Nanobody substitutions against a DUF6508 domain-containing protein

The target is a DUF6508 domain-containing protein from Pseudomonas akapageensis: MEKLPPLSDQALGYVLQFAPSAALLKQLGEDSPQWEEAMMVFQRVLYATRFMAPFDWMKAFSGSKRAEMEDASLLDTADIEQVRRLLIAHVRADRFCPGHLSSIIRDGYLDRALDRLRVLSVAP

The starting nanobody binder, numbered sequentially along its chain: QVQLQESGGGLVQAGGSLRLSCAASGTTRTIEFMGWYRQAPGKERELVAGILLGGITLYADSVKGRFTISRDNAKNTVYLQMNSLKPEDTAVYYCAVLVDDDDGYDPFKEYWGQGTQVTVSS

The predicted pose of the binder on its target:
């Protein structure tokens, strides 16, 4: 598995600050211009902070490992790099499947991933 | 092809000020993000300050209150006003932009300037 470049605590803080929640999606509606703007802002932050990194996500989550990409329970025990790999994969998968990122937000996947990152960012 | 023209670096005494400028040219596509990154020898490149098209700004904790980022969308130019400079701010500063990319693997294509040296002497 390809190593990811280091991620600073500050970069992680920005990602947590700007990540949209399932509650926000419900409030705004998936088709609203405000939701589209929130999604655009989140993606820009992911790239500007270099949370996104070179990583062959299709190879990493191919075959029997594809199910791990979809299994939210794996987030509960993941380390920072593992959560980051999963999020990178989902963000990039959205390019091939319109509405994918909104779908995983709606399902609570992103909220669960962010909760895990918050726990990990407090640990020394 | 997007080209970034950086200016404003140099040598300055601690407590002094510099203003960096970076003008983007060579694209009609939306520039969704403009920012400044820095890299000191032996360290990772870090985001110093950034500004999104809608005006949302990002600042590294180490520069908050001292640095101010702004952009002029008509000129596709980003500015970094650096006040109260410290020796720890010494680095090569890189301008970078994220340009909307309909055809790419990622939704944005990133372009980098060649970098400008900022040296803060005590």
């Amino acid at each position: 598995m390809e190593k990811l470049p280091p991620l600073s605590d500050q970069a992680l803080g920005y990602v947590l600050q700007f990540a949209p929640s399932a509650a926000l999606l419900k409030q705004l509606g998936e088709d609203s211009p405000q939701w589209e703007e929130a999604m655009m802002v989140f993606q820009r932050v992911l790239y500007a902070t270099r949370f996104m990194a070179p990583f062959d996500w299709m190879k990493a989550f191919s075959g029997s490992k594809r199910a791990e990409m979809e299994d939210a329970s794996l987030l509960d025990t993941a380390d920072i790099e593992q959560v980051r790999r999963l999020l990178i994969a989902h963000v990039r998968a959205d390019r091939f499947c319109p509405g994918h990122l909104s779908s995983i937000i709606r399902d609570g996947y992103l909220d669960r991933a962010l909760d895990r990152l918050r726990v990990l960012s407090v640990a020394p | 092809q997007v080209q970034l023209q950086e200016s404003g670096g140099g040598l300055v005494q601690a407590g002094g000020s510099l203003r960096l400028s970076c003008a983007a040219s060579g694209t009609t596509r939306t520039i969704e993000f403009m920012g400044w990154y820095r890299q000191a020898p032996g360290k990772e490149r870090e985001l110093v300050a950034g500004i999104l098209l809608g005006g949302i700004t990002l600042y590294a904790d180490s520069v908050k209150g001292r640095f101010t980022i702004s952009r002029d969308n008509a000129k596709n130019t980003v500015y970094l006003q650096m006040n109260s400079l410290k020796p720890e701010d010494t680095a090569v500063y890189y301008c970078a932009v994220l340009v909307d990319d309909d055809d790419g693997y990622d939704p944005f294509k990133e372009y980098w300037g060649q970098g400008t040296q900022v040296t803060v002497s005590s």

Nothing here is measured in the lab: every structure is predicted, and every effect is judged by a computed score.

Trial 1. The binder takes L52M and L58M in CDR2, plus Y105W and F108K in CDR3. L52 rests against target V41 and R44, L58 against Y14 and F18, and F108 against Q43, R44 and Y47. Y105 hydrogen-bonds to target W57 and touches R92 and F96. The variant ranks far worse, and the starting sequence remains the working design. No reliable binding arrangement emerges, so the loss cannot be traced to any one substitution.

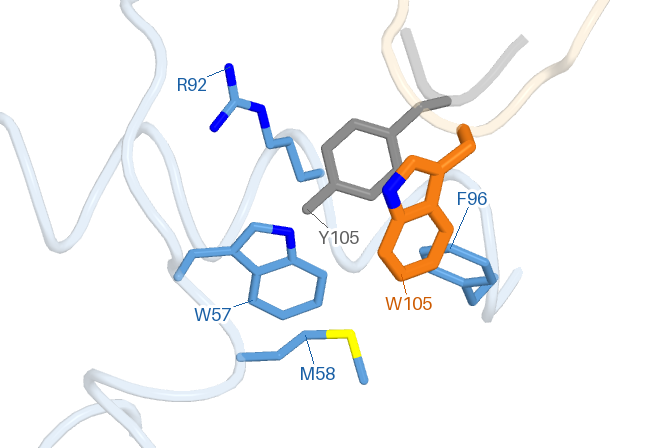
Y105W is shown with target W57, M58, R92 and F96, with the old side chain in gray, the new one in orange and target residues in blue. These views use one predicted model apiece and draw its polar contacts as dashes; the discussion ignores those that don't recur across predictions.

Trial 2. Y105D replaces the binder tyrosine that meets target W57, R92 and F96. The predicted effect is positive, and this becomes the working design. Aspartate keeps the hydrogen bond to W57 and both other contacts, so the ring appears dispensable. A small acid may suit the positive surroundings of target R92 and R95, although the unchanged contacts do not establish why it helps.

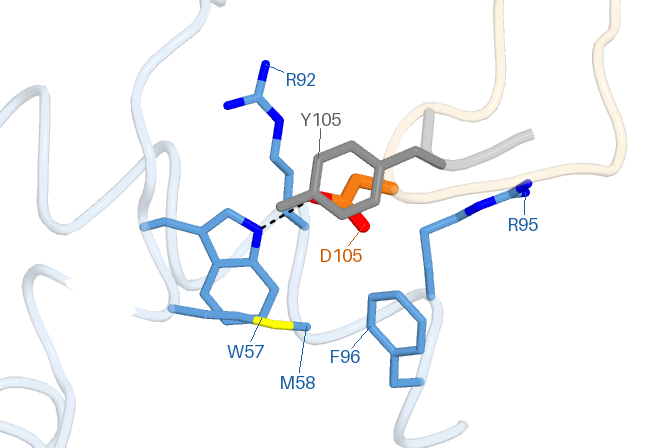
Y105D is shown with target W57, R92, R95 and F96.

Trial 3. F108S removes the CDR3 ring lying against target Q43, R44 and Y47. The result is far inferior by the score and is dropped. Serine makes no lasting contact with the target. It is probably too small and polar to replace a ring that covers this stretch of helix.

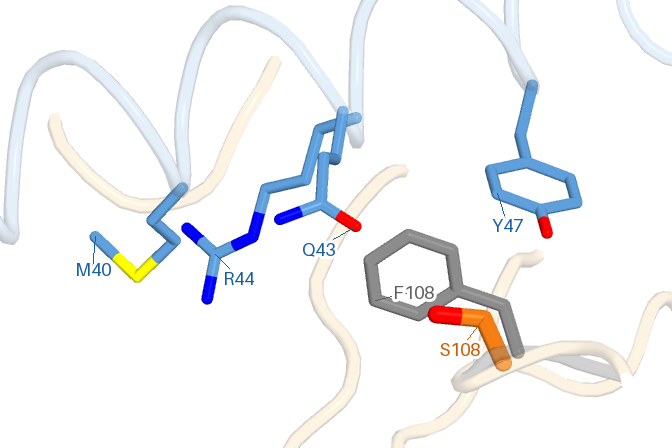
F108S is shown with target Q43, R44 and Y47.

Trial 4. The binder receives I56E, L58M, G104S and P107Y. I56 touches target F18 and V41, L58 touches Y14 and F18, and P107 touches Y47 and R95, while the G104 backbone hydrogen-bonds to R95. The variant ranks about the same, so the working design stays. M58 and S104 preserve the old contacts. Y107 reaches target Q43, Y47, D94 and R95, with hydrogen bonds to the last three. E56, however, gives up the hydrophobic contacts and sits near the like charge of target E37. A gain at 107 may cancel a loss at 56, but neither is isolated.

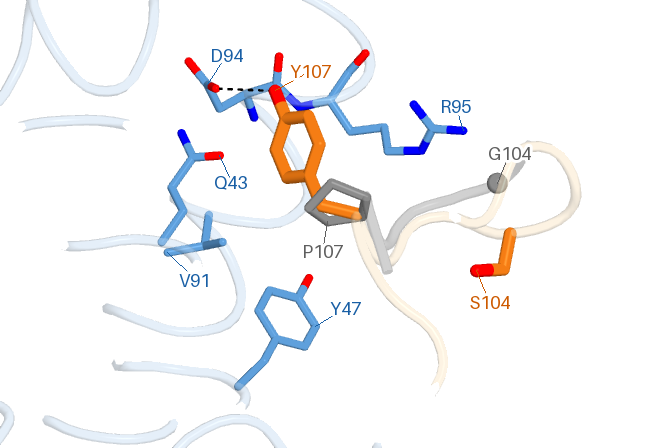
P107Y and G104S are shown with target Q43, Y47, D94 and R95.

Trial 5. This trial combines F33L in CDR1, L53W and Y59T in CDR2, and D102E in CDR3. F33 touches target A48. The others hydrogen-bond through their backbones: L53 to target R44, Y59 to Q10 and Y14, and D102 to R95. The set is predicted to be harmful and is not kept. L33 and E102 retain their contacts, but W53 has no stable partner and T59 bonds only to Y14. Binder D61 and D106 also lose backbone bonds to target Q10 and R95, respectively. These scattered losses may explain the decline.

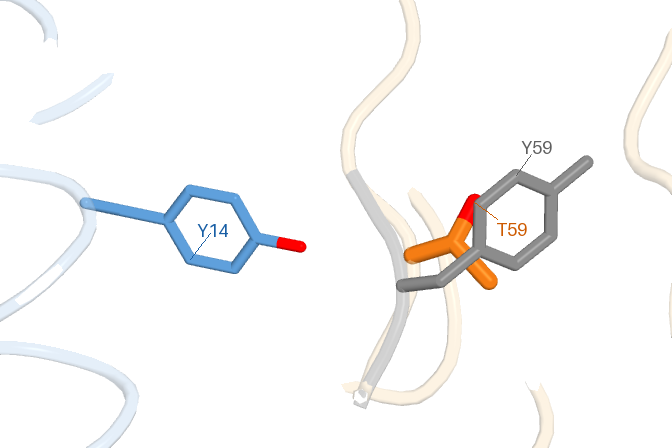
Y59T is shown with target Y14.

Trial 6. D103S changes a CDR3 residue that only grazes target R95. The substitution is predicted to be harmless but brings no gain, and the working design keeps D103. Serine grazes R95 too, suggesting that this charge matters little. Nearby binder D105 loses its hydrogen bond to target W57 and its contact with R92, without an evident cost.

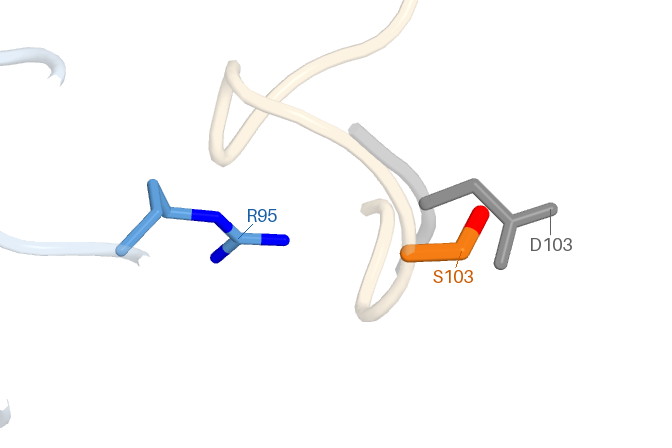
D103S is shown with target R95.

Trial 7. The binder takes L52Y, D102W, D106K and P107Q. L52 contacts target V41 and R44, P107 contacts Y47 and R95, and the backbones of D102 and D106 bond to R95. D106 also lies against target Y47, hydrogen-bonds to it and forms a salt bridge with R92. The predicted effect is strongly negative, and the variant is discarded. The complex cannot be modelled with confidence. Lysine facing target R92 could be repulsive, but any of the four substitutions might contribute.

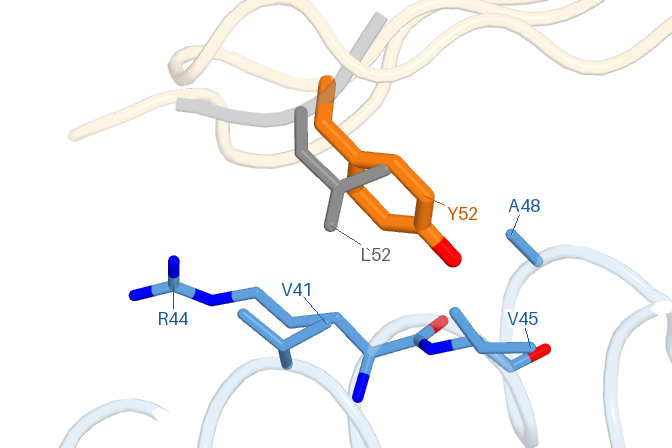
L52Y is shown with target V41, R44, V45 and A48.

Trial 8. L52Y now comes alone, replacing the binder leucine beside target V41 and R44. It ranks far worse, so L52 stays. Again there is no dependable model of the complex. Tyrosine may be too bulky for the space against this helix. This substitution could by itself account for the previous trial's result, leaving the other three unjudged.

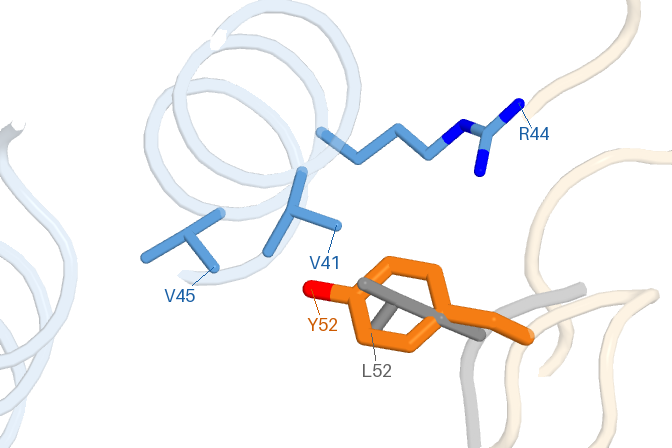
L52Y is shown with target V41, R44 and V45.

Trial 9. D106Q puts a neutral amide in place of the binder acid that pairs with target R92 and hydrogen-bonds to Y47. The variant is inferior by the score and is set aside. Glutamine still touches Y47 and keeps the backbone bond to R95, but the salt bridge and the bond to Y47 disappear. Binder D105 and P107 each lose a contact as well. The aspartate's charge and short reach probably help position this part of CDR3.

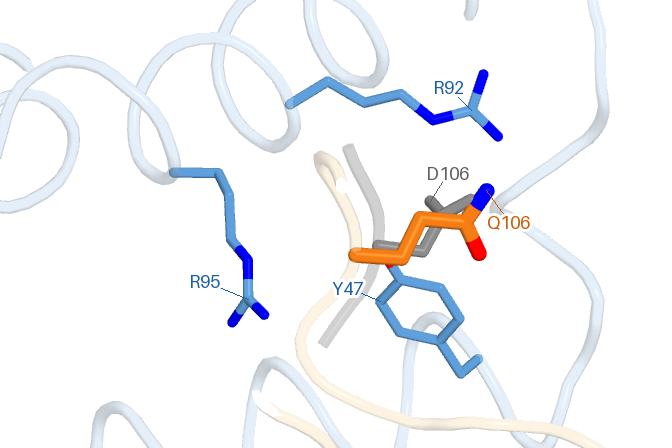
D106Q is shown with target Y47, R92 and R95.

Trial 10. L52V shortens the binder side chain that spans target V41 and R44. The predicted effect is negative, and leucine is retained. Valine touches R44 but no longer reaches V41, and a new contact between binder L53 and target R44 does not make up the difference. With both valine and tyrosine ranking below leucine, the site seems to need a close fit in size and shape.

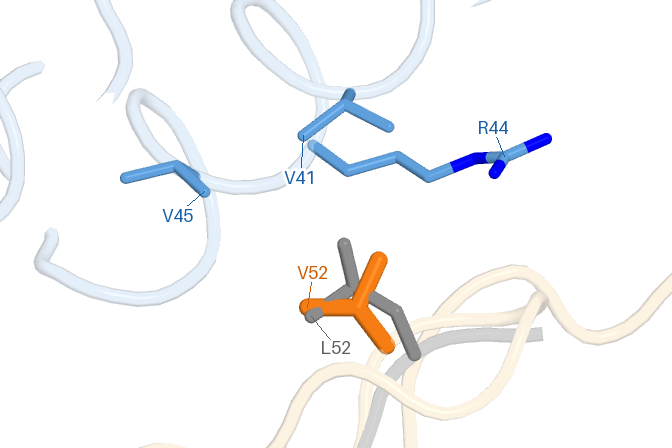
L52V is shown with target V41, R44 and V45.

Trial 11. L98F enlarges a CDR3 residue resting on target Y47. It is predicted to be helpful and enters the working design. Phenylalanine contacts both Y47 and A48, plausibly covering more of that nonpolar surface. The contacts explain the gain only in part, since binder L52 loses target V41 and binder L58 loses target F18.

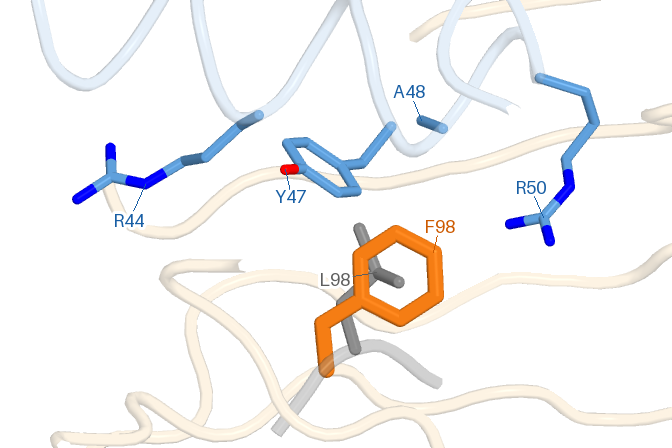
L98F is shown with target R44, Y47, A48 and R50.

Trial 12. The binder receives I56F, P107Y and E110D, along with F98L, which reverses the last substitution. I56 touches target F18 and V41, F98 touches Y47 and A48, P107 touches Y47 and R95, and E110 forms a salt bridge with R50. The combination is superior by the score and becomes the working design. F56, L98 and D110 keep their predecessors' partners. Y107 adds target Q43 and D94, hydrogen-bonding to the D94 side chain, to the backbones of D94 and R95 and, through its own backbone, to Y47. Binder L52 and L58 recover their lost contacts, while binder Y37, E44 and L53 each lose one. The tyrosine's network, now without an acid at 56, is a plausible source of the gain, but the credit cannot be divided.

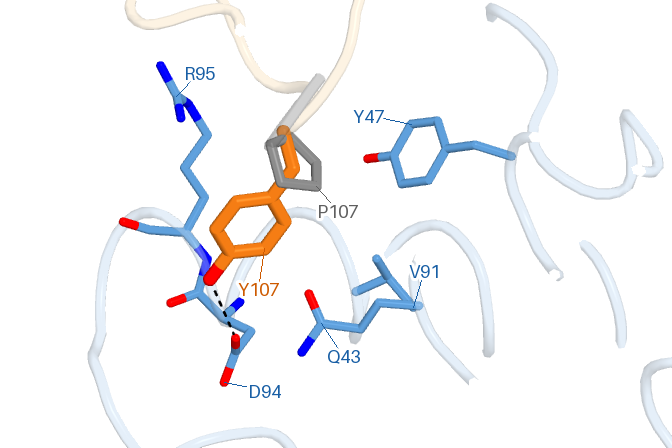
P107Y is shown with target Q43, Y47, D94 and R95.

Trial 13. L52N and L58F change CDR2, while D105P and D106P change CDR3. L52 meets target V41 and R44, and L58 meets Y14, F18 and V45. D105 engages target W57, R92 and F96, and D106 engages Y47 and R92. The variant ranks much worse and is abandoned. No trustworthy arrangement is predicted. Two positions already found sensitive, 52 and 106, change together, and consecutive prolines could distort the loop, but the cause is unresolved.

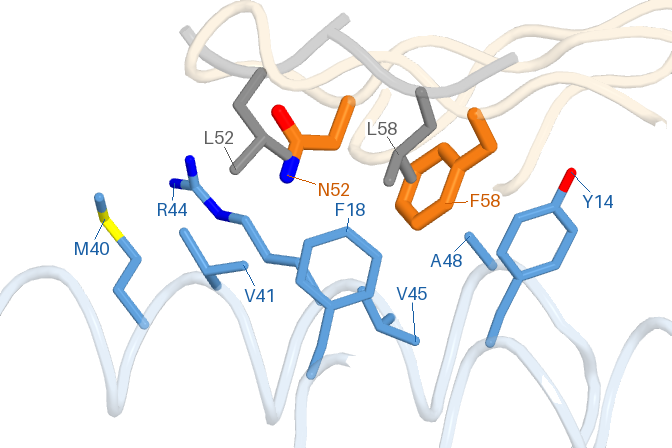
L58F and L52N are shown with target Y14, F18, V41, R44 and V45.

Trial 14. F56R exchanges the binder ring on target F18 and V41 for a long, positively charged side chain. The substitution is predicted to be harmful, so F56 stays. Arginine only brushes F18, V41 and E37, forming no salt bridge with that acid, and binder L58 loses target Y14. Hydrophobic coverage appears more useful here than a potential charge pair.

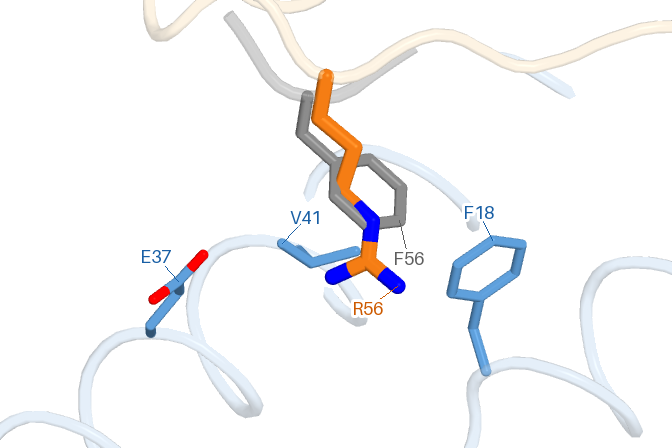
F56R is shown with target F18, E37 and V41.

Trial 15. D106Y replaces the binder aspartate that hydrogen-bonds to target Y47 and pairs with R92. The result is markedly inferior by the score, and D106 remains. Tyrosine touches target Y47, A53, P54 and R92 and bonds to the A53 backbone, while binder D105 takes up a salt bridge with R92. Yet both original side-chain bonds are gone, and binder Y107 loses its bond to the target R95 backbone. As with glutamine, the likely problem is losing the aspartate's particular interactions, which extra contacts do not replace.

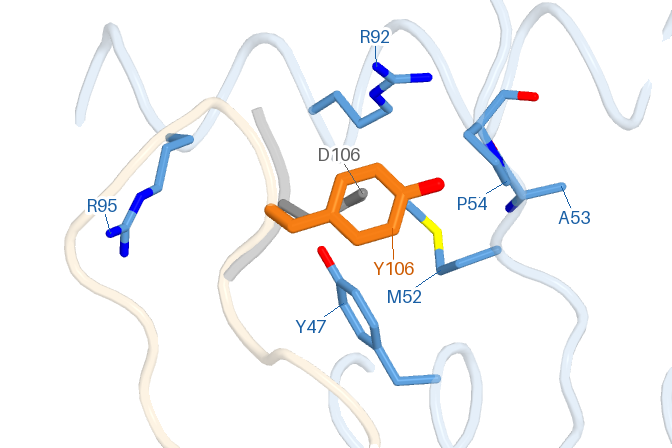
D106Y is shown with target Y47, A53, P54 and R92.

Trial 16. D103F places a large ring at the binder position that skims target R95. The predicted effect is neutral, and the working design is unchanged. Phenylalanine also makes only glancing contact. Since acidic, small polar and aromatic residues rank alike here, this side chain probably contributes little to the interface.

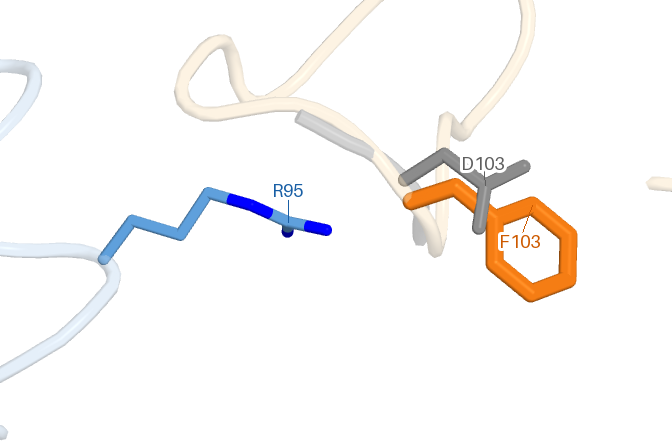
D103F is shown with target R95.

The best design overall comes from trial 12 and differs from the start by I56F, Y105D, P107Y and E110D. It ranks far better than the start, and its interface is predicted with confidence.

Its sequence is: QVQLQESGGGLVQAGGSLRLSCAASGTTRTIEFMGWYRQAPGKERELVAGILLGGFTLYADSVKGRFTISRDNAKNTVYLQMNSLKPEDTAVYYCAVLVDDDDGDDYFKDYWGQGTQVTVSS

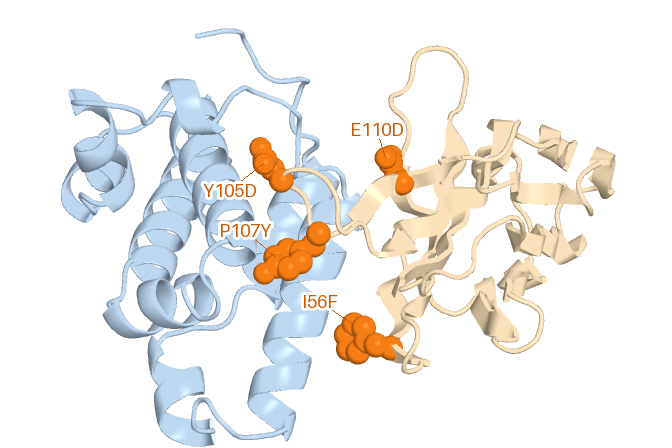
The whole final complex is shown with the target in pale blue, the binder in pale orange and the side chains that differ from the start as orange spheres.

Against this target, the predictions favor hydrophobic binder residues over the helical surface formed by target Y14, F18, V41, R44, V45, Y47 and A48. Leucine at binder 52 and phenylalanine at 108 have the clearest support. Nonpolar side chains at 56, 58 and 98 complete the coverage, with either leucine or phenylalanine workable at 98.

Around target R92 and R95, the predictions favor an acidic CDR3, with aspartate at binder 106 bonding to target Y47 and R92, and aspartate over tyrosine at 105. Binder Y107 links target Y47, D94 and R95, though its benefit is never isolated. The best model also has backbone bonds from binder 101, 102 and 104 to target R95, and salt bridges from binder E32 to target R44 and binder D110 to target R50.

The predictions disfavor tyrosine or valine at binder 52, arginine at 56, serine at 108 and giving up the aspartate at 106. Binder position 103 appears free to vary.